User: A glutamate flanked by hydrophobic side chains marks the helical site on my target, a Sphingobacterium protein containing the C-terminal domain of the chromosomal replication initiator DnaA. How does my nanobody sit there?

Target: MTKQQIIAKVAEVLGFSVDELLTKGRKTDVVYARYITMSILRVEGFSDNDIADVFTQWTLNNIANHCREVFDSLISYNRKFKDMYLKAAKAVEDLDDEIQNEKKSA

Starting nanobody: EVQLVESGGGLVQPGRSLTLSCAASGFSLRYAESGWYRQAPGKQRELVAAIFGVSINYADSVKGRFTISRDNAKNSIYLQMNSLRPEDTALYYCAAFDDERDIIYWGQGTQVTVSS

Modelled complex:
Amino acid sequence: MTKQQIIAKVAEVLGFSVDELLTKGRKTDVVYARYITMSILRVEGFSDNDIADVFTQWTLNNIANHCREVFDSLISYNRKFKDMYLKAAKAVEDLDDEIQNEKKSA
Amino acid sequence: EVQLVESGGGLVQPGRSLTLSCAASGFSLRYAESGWYRQAPGKQRELVAAIFGVSINYADSVKGRFTISRDNAKNSIYLQMNSLRPEDTALYYCAAFDDERDIIYWGQGTQVTVSS
């Protein structure tokens, strides 16, 4: 999976545009979706540098430190955030399975 | 059916190291909260280490000595236990949280004994 495929899938399943995720804004649900997207990219093996290449309005230091700290805090206590994360993670996992199956069939 | 199978337990001397493995089938660990718990004789089961996506949490008693990891390709988690002490003696369990069904899957446990 590419970074672009993951970002598009997370945006779709959480009900946002890709542009909303990649542009600074103050709506809580978009901010949550952004932290979730960064975390999923890390689980899928992308570095903080790889993430910064796409989230260009955030510094590498912010991505590497603040964004990780916020995710770790929210996932521990915020039920809405956890539900959003699990929904997005499931969708990305299903997409990965579809891509792998298509490669085997091709 | 979901199965968690632990391995790697044994008898070791204090100060030695041991690696526990837990292989899951029927349930993906990649995005699920999972981890290691232990129960010593006469004590309650306690958290040792948990992993949830990229987030990791350790019990204070094992920080700096134990390391949890996940191999997504093998659908497995591991516990590297260094500088083992007699108080680490316990039955170690793998657990995975199925948030969708609101249940916890448990392995059968693997015994770790730290003794001279």

Advisor: The structures and binding effects here all come from a model, with no experiment behind them. Numbering runs sequentially along each chain, not by an antibody scheme.

That glutamate is target Glu44. In the binder's CDR1, Arg30 forms a salt bridge with it, while Tyr31 hydrogen-bonds to it and lies against the surrounding helices. From CDR2, Phe52 and Val54 add packing, and Ser55 hydrogen-bonds to target Asp72. In CDR3, Asp99 pairs with target Lys82.

User: What does Arg30Asn + Tyr31Gly do in CDR1?

Advisor: Predicted binding is reduced, so the starting design stays as the reference. Arg30 had salt bridges to target Glu44 and Asp96, and Tyr31 rested on target Ile40, Val43, Tyr85, Ala89 and Glu93. The variant cannot be placed reliably. Losing a charge and a ring plausibly costs it its footing, but the swaps cannot be judged separately.

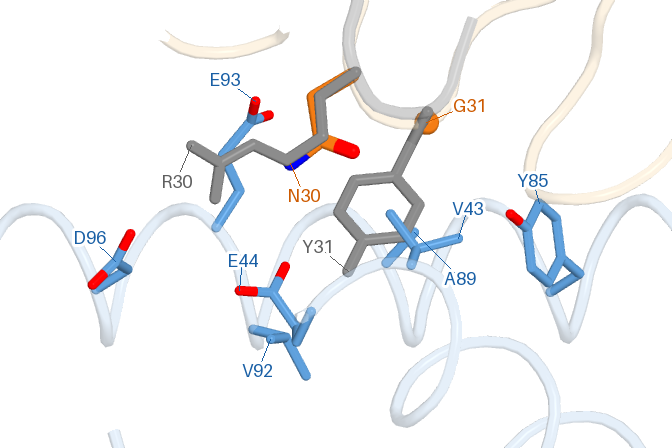
Arg30Asn + Tyr31Gly is laid onto the reference pose, with old side chains in gray, new ones in orange and target residues, including Glu44, Tyr85 and Asp96, in blue. Each close-up shows one of several predicted models, with close polar atoms joined by dashes; the text goes by what most predictions agree on, which may be fewer bonds.

User: What about Tyr31Lys alone?

Advisor: The calculation disfavors it. Lysine could in principle pair with target Glu44, but it lacks the broad ring that covers Ile40, Val43 and Tyr85. No dependable pose emerges, so that explanation is an inference.

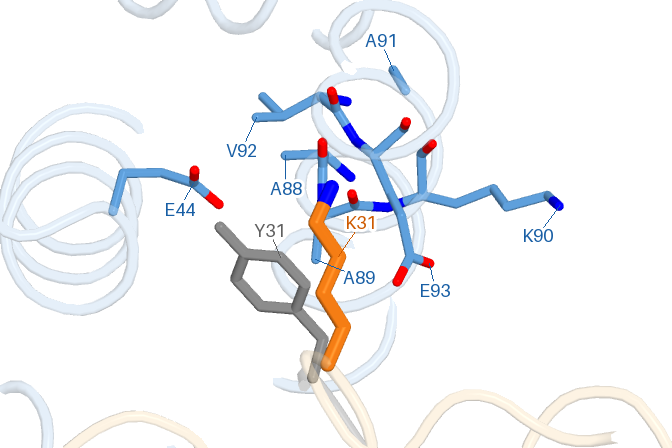
Tyr31Lys is overlaid on the reference pose near target Glu44, Ala89 and Glu93.

User: And Tyr31Phe + Glu33Gly?

Advisor: This variant is less likely to bind, by the model. Phenylalanine lacks the hydroxyl that bonds to target Glu44. Glycine removes a CDR1 side chain that only grazes target Lys82, and it may loosen the loop. The binding geometry is uncertain, and either swap could be responsible.

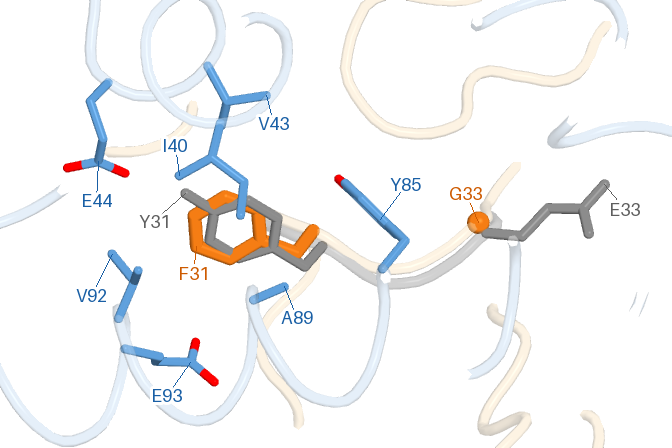
Tyr31Phe + Glu33Gly is shown with target Val43, Glu44 and Tyr85.

User: How does Arg30His fare?

Advisor: It is a predicted loss. Arginine lay against target Val43 and reached Glu44 and Asp96. Histidine is shorter and mostly uncharged, so it probably serves those acids poorly, though there is no trustworthy pose to check.

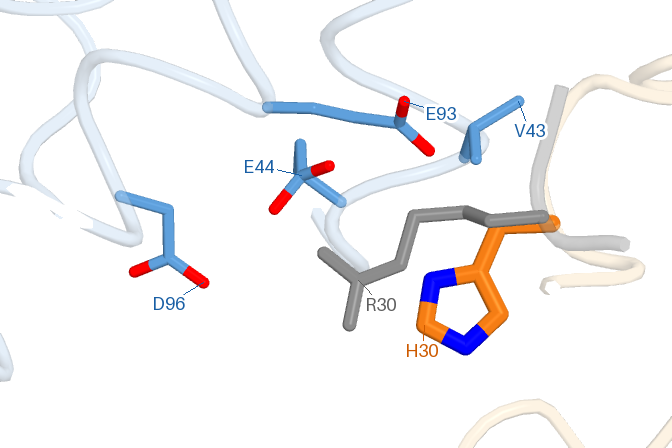
Arg30His appears beside target Val43, Glu44 and Asp96.

User: What happens with Ser28Arg, also in CDR1?

Advisor: Predicted affinity increases, and this variant becomes the reference. Serine hydrogen-bonded to target Glu93, whereas arginine forms a salt bridge with target Asp97. A long, positive side chain seems to suit this acidic stretch of helix. Elsewhere, binder Asp99 no longer sits near the like charge of target Asp83.

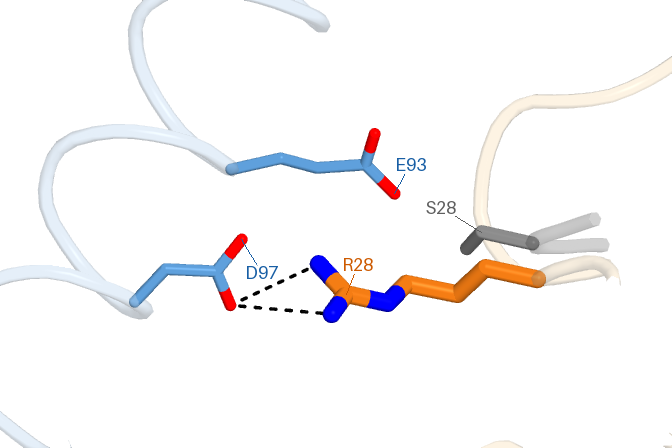
Ser28Arg is shown with target Glu93 and Asp97.

User: What about Phe97Lys in CDR3?

Advisor: The calculation favors it, so Lys97 is carried forward with Arg28. The phenylalanine had no consistent contact with the target, and the lysine comes near target Lys82, which would ordinarily repel it. The contacts do not explain this result.

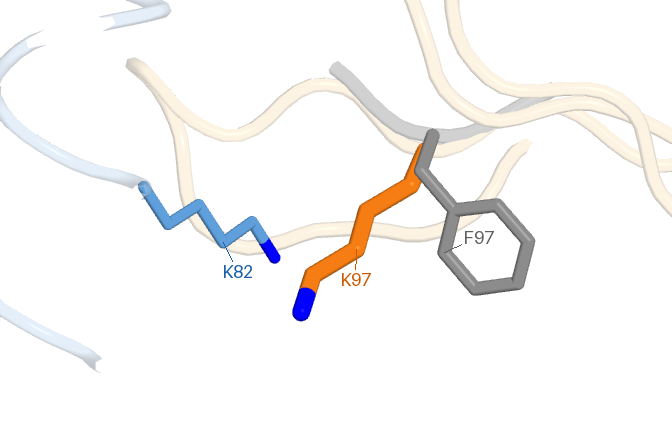
Phe97Lys is shown with target Lys82.

User: How does Arg30Lys compare?

Advisor: Predicted binding is improved, and Lys30 joins the reference. Both side chains rest on target Val43 and form a salt bridge with Glu44. Unlike histidine, lysine keeps a full positive charge, but the matching contacts leave its advantage over arginine unexplained.

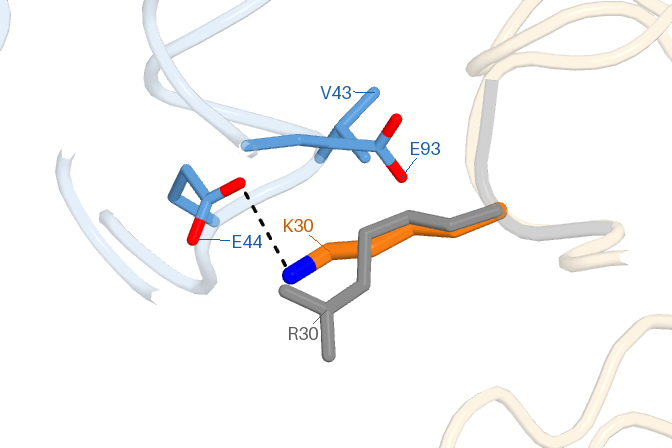
Arg30Lys appears with target Val43, Glu44 and Glu93.

User: And Glu100Asp in CDR3?

Advisor: Predicted binding is essentially unchanged, and the reference keeps Glu100. Neither acid holds a lasting contact with the target here, which may be why shortening the side chain matters little.

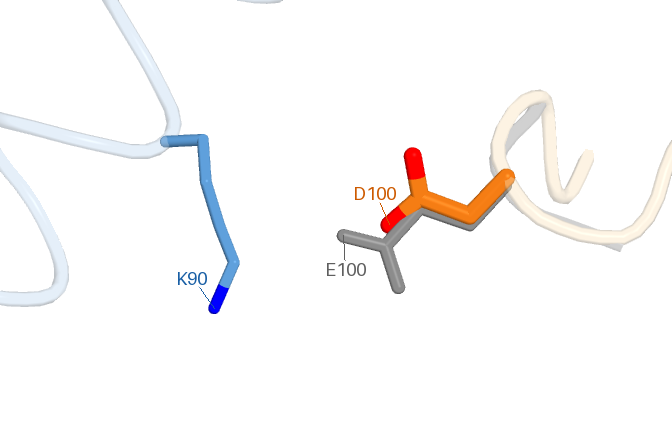
Glu100Asp is shown with target Lys90.

User: What does Phe52Trp do in CDR2?

Advisor: Predicted affinity decreases, so Phe52 stays. Phenylalanine nestles among target Ile75, Lys82, Tyr85 and Leu86. Tryptophan loses Leu86 while keeping the others, suggesting that the larger ring fits this mostly nonpolar patch less well.

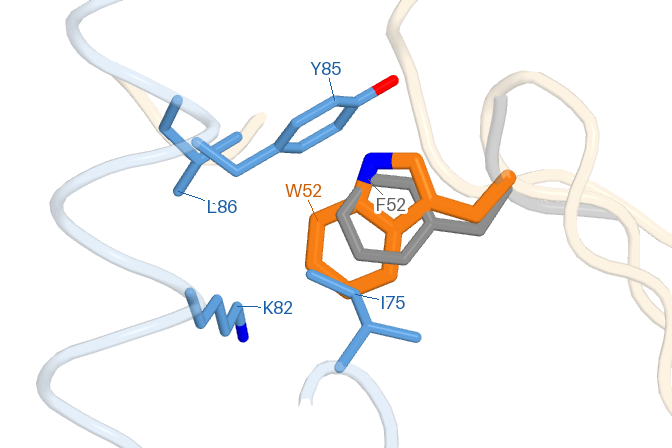
Phe52Trp is shown among target Ile75, Lys82, Tyr85 and Leu86.

User: What about Asp99His + Asp102Asn in CDR3?

Advisor: The pair gives a predicted gain, and both swaps enter the reference. His99 gives up the aspartate's salt bridge to target Lys82 but still leans on Leu86. Binder position 102 has no stable target contact before or after. Binder Lys97 is also no longer close to target Lys82. Relief of that repulsion may help, as may shedding negative charge near a site rich in acids, but neither swap can take the credit alone.

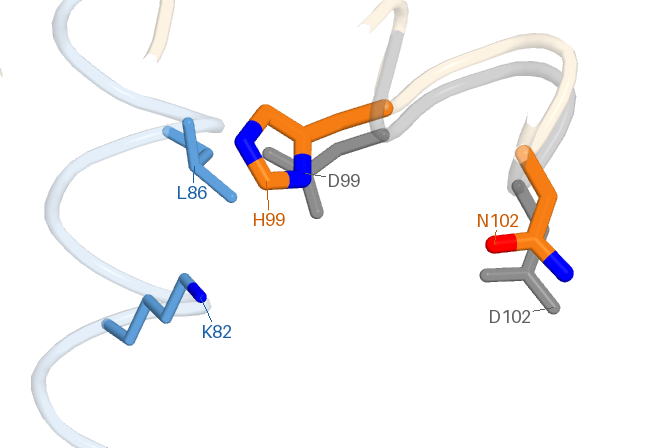
Asp99His + Asp102Asn appears with target Lys82 and Leu86.

User: How does Tyr31Lys behave in this reference?

Advisor: It produces a large predicted loss. Lysine does form a salt bridge with target Glu44, and it touches Ala89 and hydrogen-bonds to its backbone. However, the tyrosine's packing against target Ile40, Val43, Tyr85 and Glu93 disappears. A charge pair apparently cannot make up for the surface the ring covered.

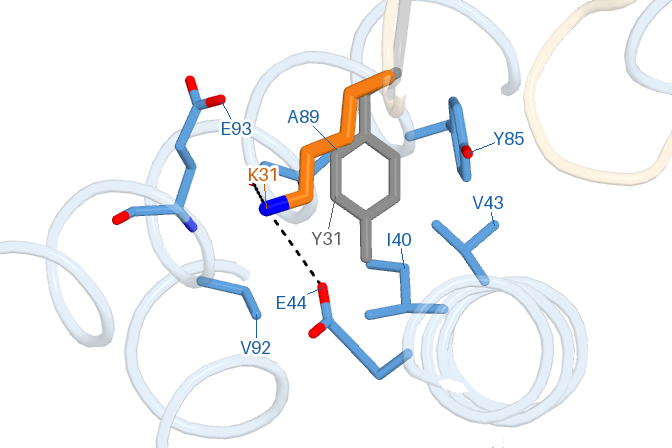
Tyr31Lys is shown with target Ile40, Val43, Glu44, Tyr85 and Ala89.

User: And Gly53Ile + Val54Asn in CDR2?

Advisor: The calculation strongly disfavors this variant. Gly53 only brushed target Val43 and Tyr85, while isoleucine settles against Phe71, Ile75 and Tyr85. But Asn54 loses the valine's packing on target Arg42 and Val43 and merely skims Asp72. Binder Ser55 also loses its hydrogen bond to Asp72, and Arg28 loses a salt bridge to target Glu93 that it makes in the reference. Added bulk may shift the loop, or a polar residue may suit the valine's place poorly; the pair does not distinguish these.

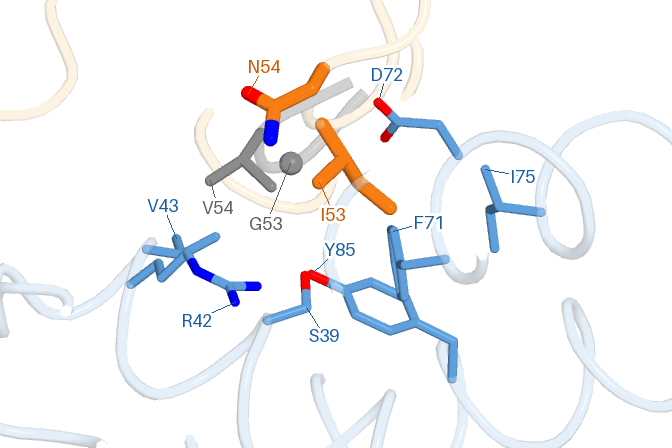
Gly53Ile + Val54Asn appears with target Arg42, Val43, Phe71, Asp72, Ile75 and Tyr85.

User: What happens with His99Tyr?

Advisor: Predicted binding is reduced, and His99 is retained. Either ring lies against target Leu86, so the contacts offer no clear reason for the difference.

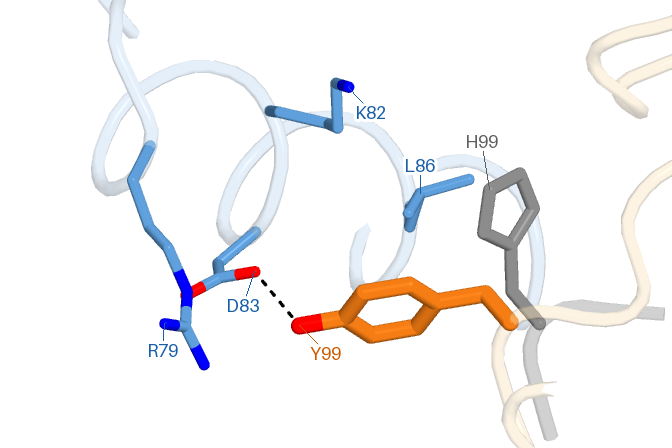
His99Tyr is shown with target Arg79, Lys82, Asp83 and Leu86.

User: What about Tyr31Phe by itself?

Advisor: By the model, it is less likely to bind. The ring still meets target Ile40, Val43, Ala89 and Glu93, but the hydrogen bond to Glu44 and the contact with Tyr85 are gone. Farther away, binder Glu100 loses a salt bridge that the reference now makes with target Lys90, and binder Lys97 again approaches target Lys82. Since only the hydroxyl is removed, it probably helps seat the ring and the binder around it.

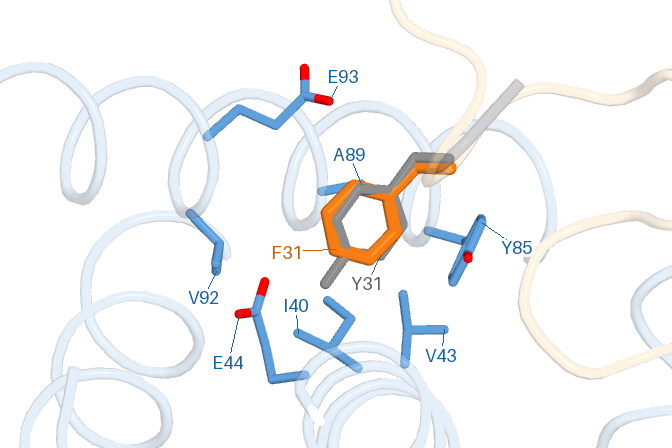
Tyr31Phe appears among target Ile40, Val43, Glu44, Tyr85 and Ala89.

User: How does Lys30Glu fare?

Advisor: Predicted affinity decreases, so Lys30 stays. The salt bridge to target Glu44 gives way to neighboring negative charges, and the packing on Val43 is lost. New contacts appear elsewhere: binder Arg28 pairs with target Asp96, binder Val54 meets target Phe71, and binder Asn72 hydrogen-bonds to the backbone of target Val43. They seem insufficient to offset the charge reversal.

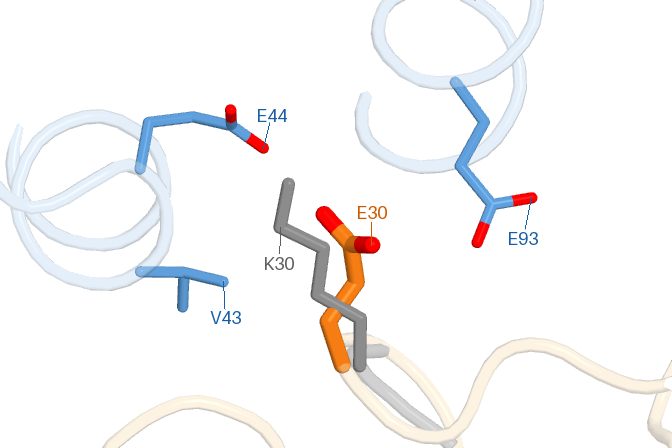
Lys30Glu is shown with target Val43, Glu44 and Glu93.

User: What does Glu100Asp do in the current reference?

Advisor: The prediction is about level, and Glu100 remains. Here the glutamate lies against target Lys90 and forms a salt bridge with it, while the shorter aspartate keeps no regular contact. That bridge therefore appears to contribute little, as is common for charge pairs exposed to water.

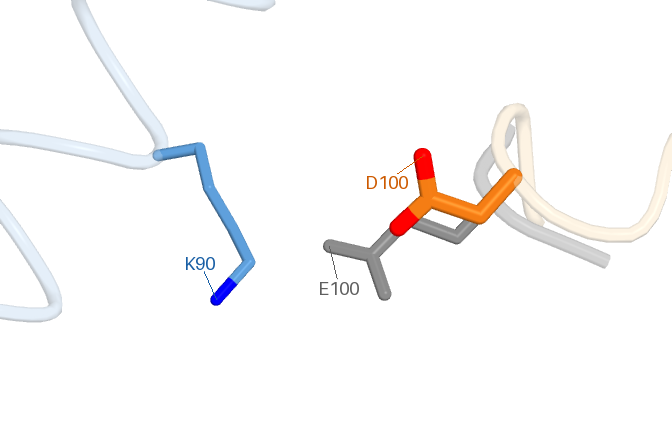
Glu100Asp appears with target Lys90.

User: And Phe52Tyr?

Advisor: Predicted binding is sharply reduced. Tyrosine keeps target Ile75 and Tyr85 but loses Lys82 and Leu86. The reference's salt bridges from binder Glu33 to target Lys82 and from binder Glu100 to target Lys90 also go. As with tryptophan, the patch may have no room for an enlarged side chain, and burying a hydroxyl could add to the cost.

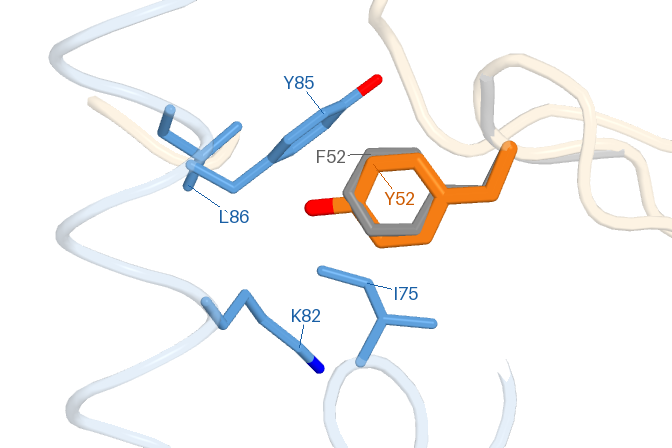
Phe52Tyr is shown with target Ile75, Lys82, Tyr85 and Leu86.

User: What about Tyr31Asp?

Advisor: It is heavily disfavored by the calculation. No reliable pose is found, so the reason must be inferred. Aspartate cannot reproduce the ring's packing on target Ile40, Val43 and Tyr85, and it would bring a negative charge near Glu44 and Glu93.

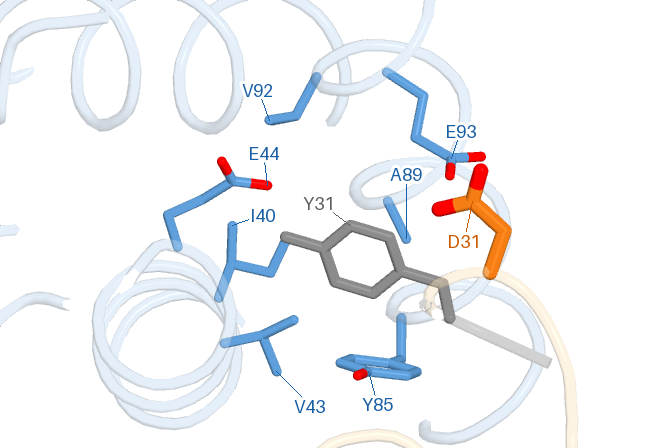
Tyr31Asp is laid onto the reference pose near target Val43, Glu44, Tyr85 and Glu93.

User: Which design comes out best overall?

Advisor: It is the reference carrying Ser28Arg + Arg30Lys + Phe97Lys + Asp99His + Asp102Asn. Its predicted binding is greatly improved over the start, and its interface is modelled with confidence.

Final nanobody: EVQLVESGGGLVQPGRSLTLSCAASGFRLKYAESGWYRQAPGKQRELVAAIFGVSINYADSVKGRFTISRDNAKNSIYLQMNSLRPEDTALYYCAAKDHERNIIYWGQGTQVTVSS

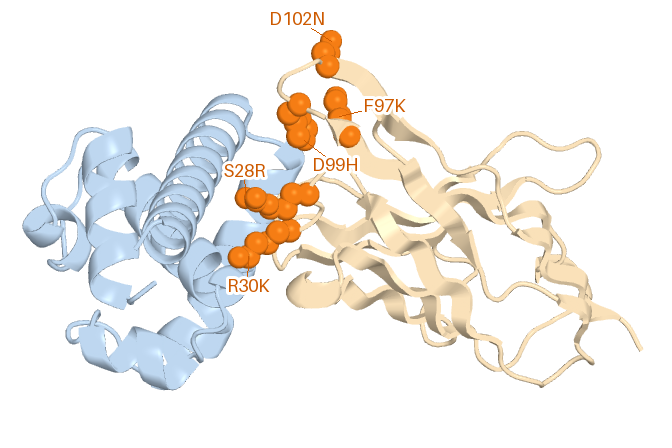
The whole final complex shows the target in pale blue and the binder in pale orange, with side chains that differ from the start as orange spheres.

User: So what does this target want from a binder?

Advisor: The predictions favor an interface built on distinct aromatic side chains. Binder position 31 does best with tyrosine, its ring against target Ile40, Val43, Tyr85 and Ala89 and its hydroxyl bonded to Glu44. Position 52 does best with phenylalanine, among target Ile75, Lys82, Tyr85 and Leu86. The same hydroxyl is thus favored at one position and strongly disfavored at the other.

They also favor positive CDR1 side chains facing the target's acids: Arg28 toward Glu93 and Asp97, and Lys30 toward Glu44. In CDR2, they favor keeping Gly53 and Val54 together, with Ser55 bonded to target Asp72. In CDR3, they prefer Lys97 and the combination of His99 with Asn102, for less clear reasons, while either acid serves at 100.

The changes to avoid, by the model, are removing the ring or hydroxyl at binder position 31, enlarging the side chain at 52, removing or reversing the charge at 30, placing tyrosine at 99, and combining isoleucine at 53 with asparagine at 54.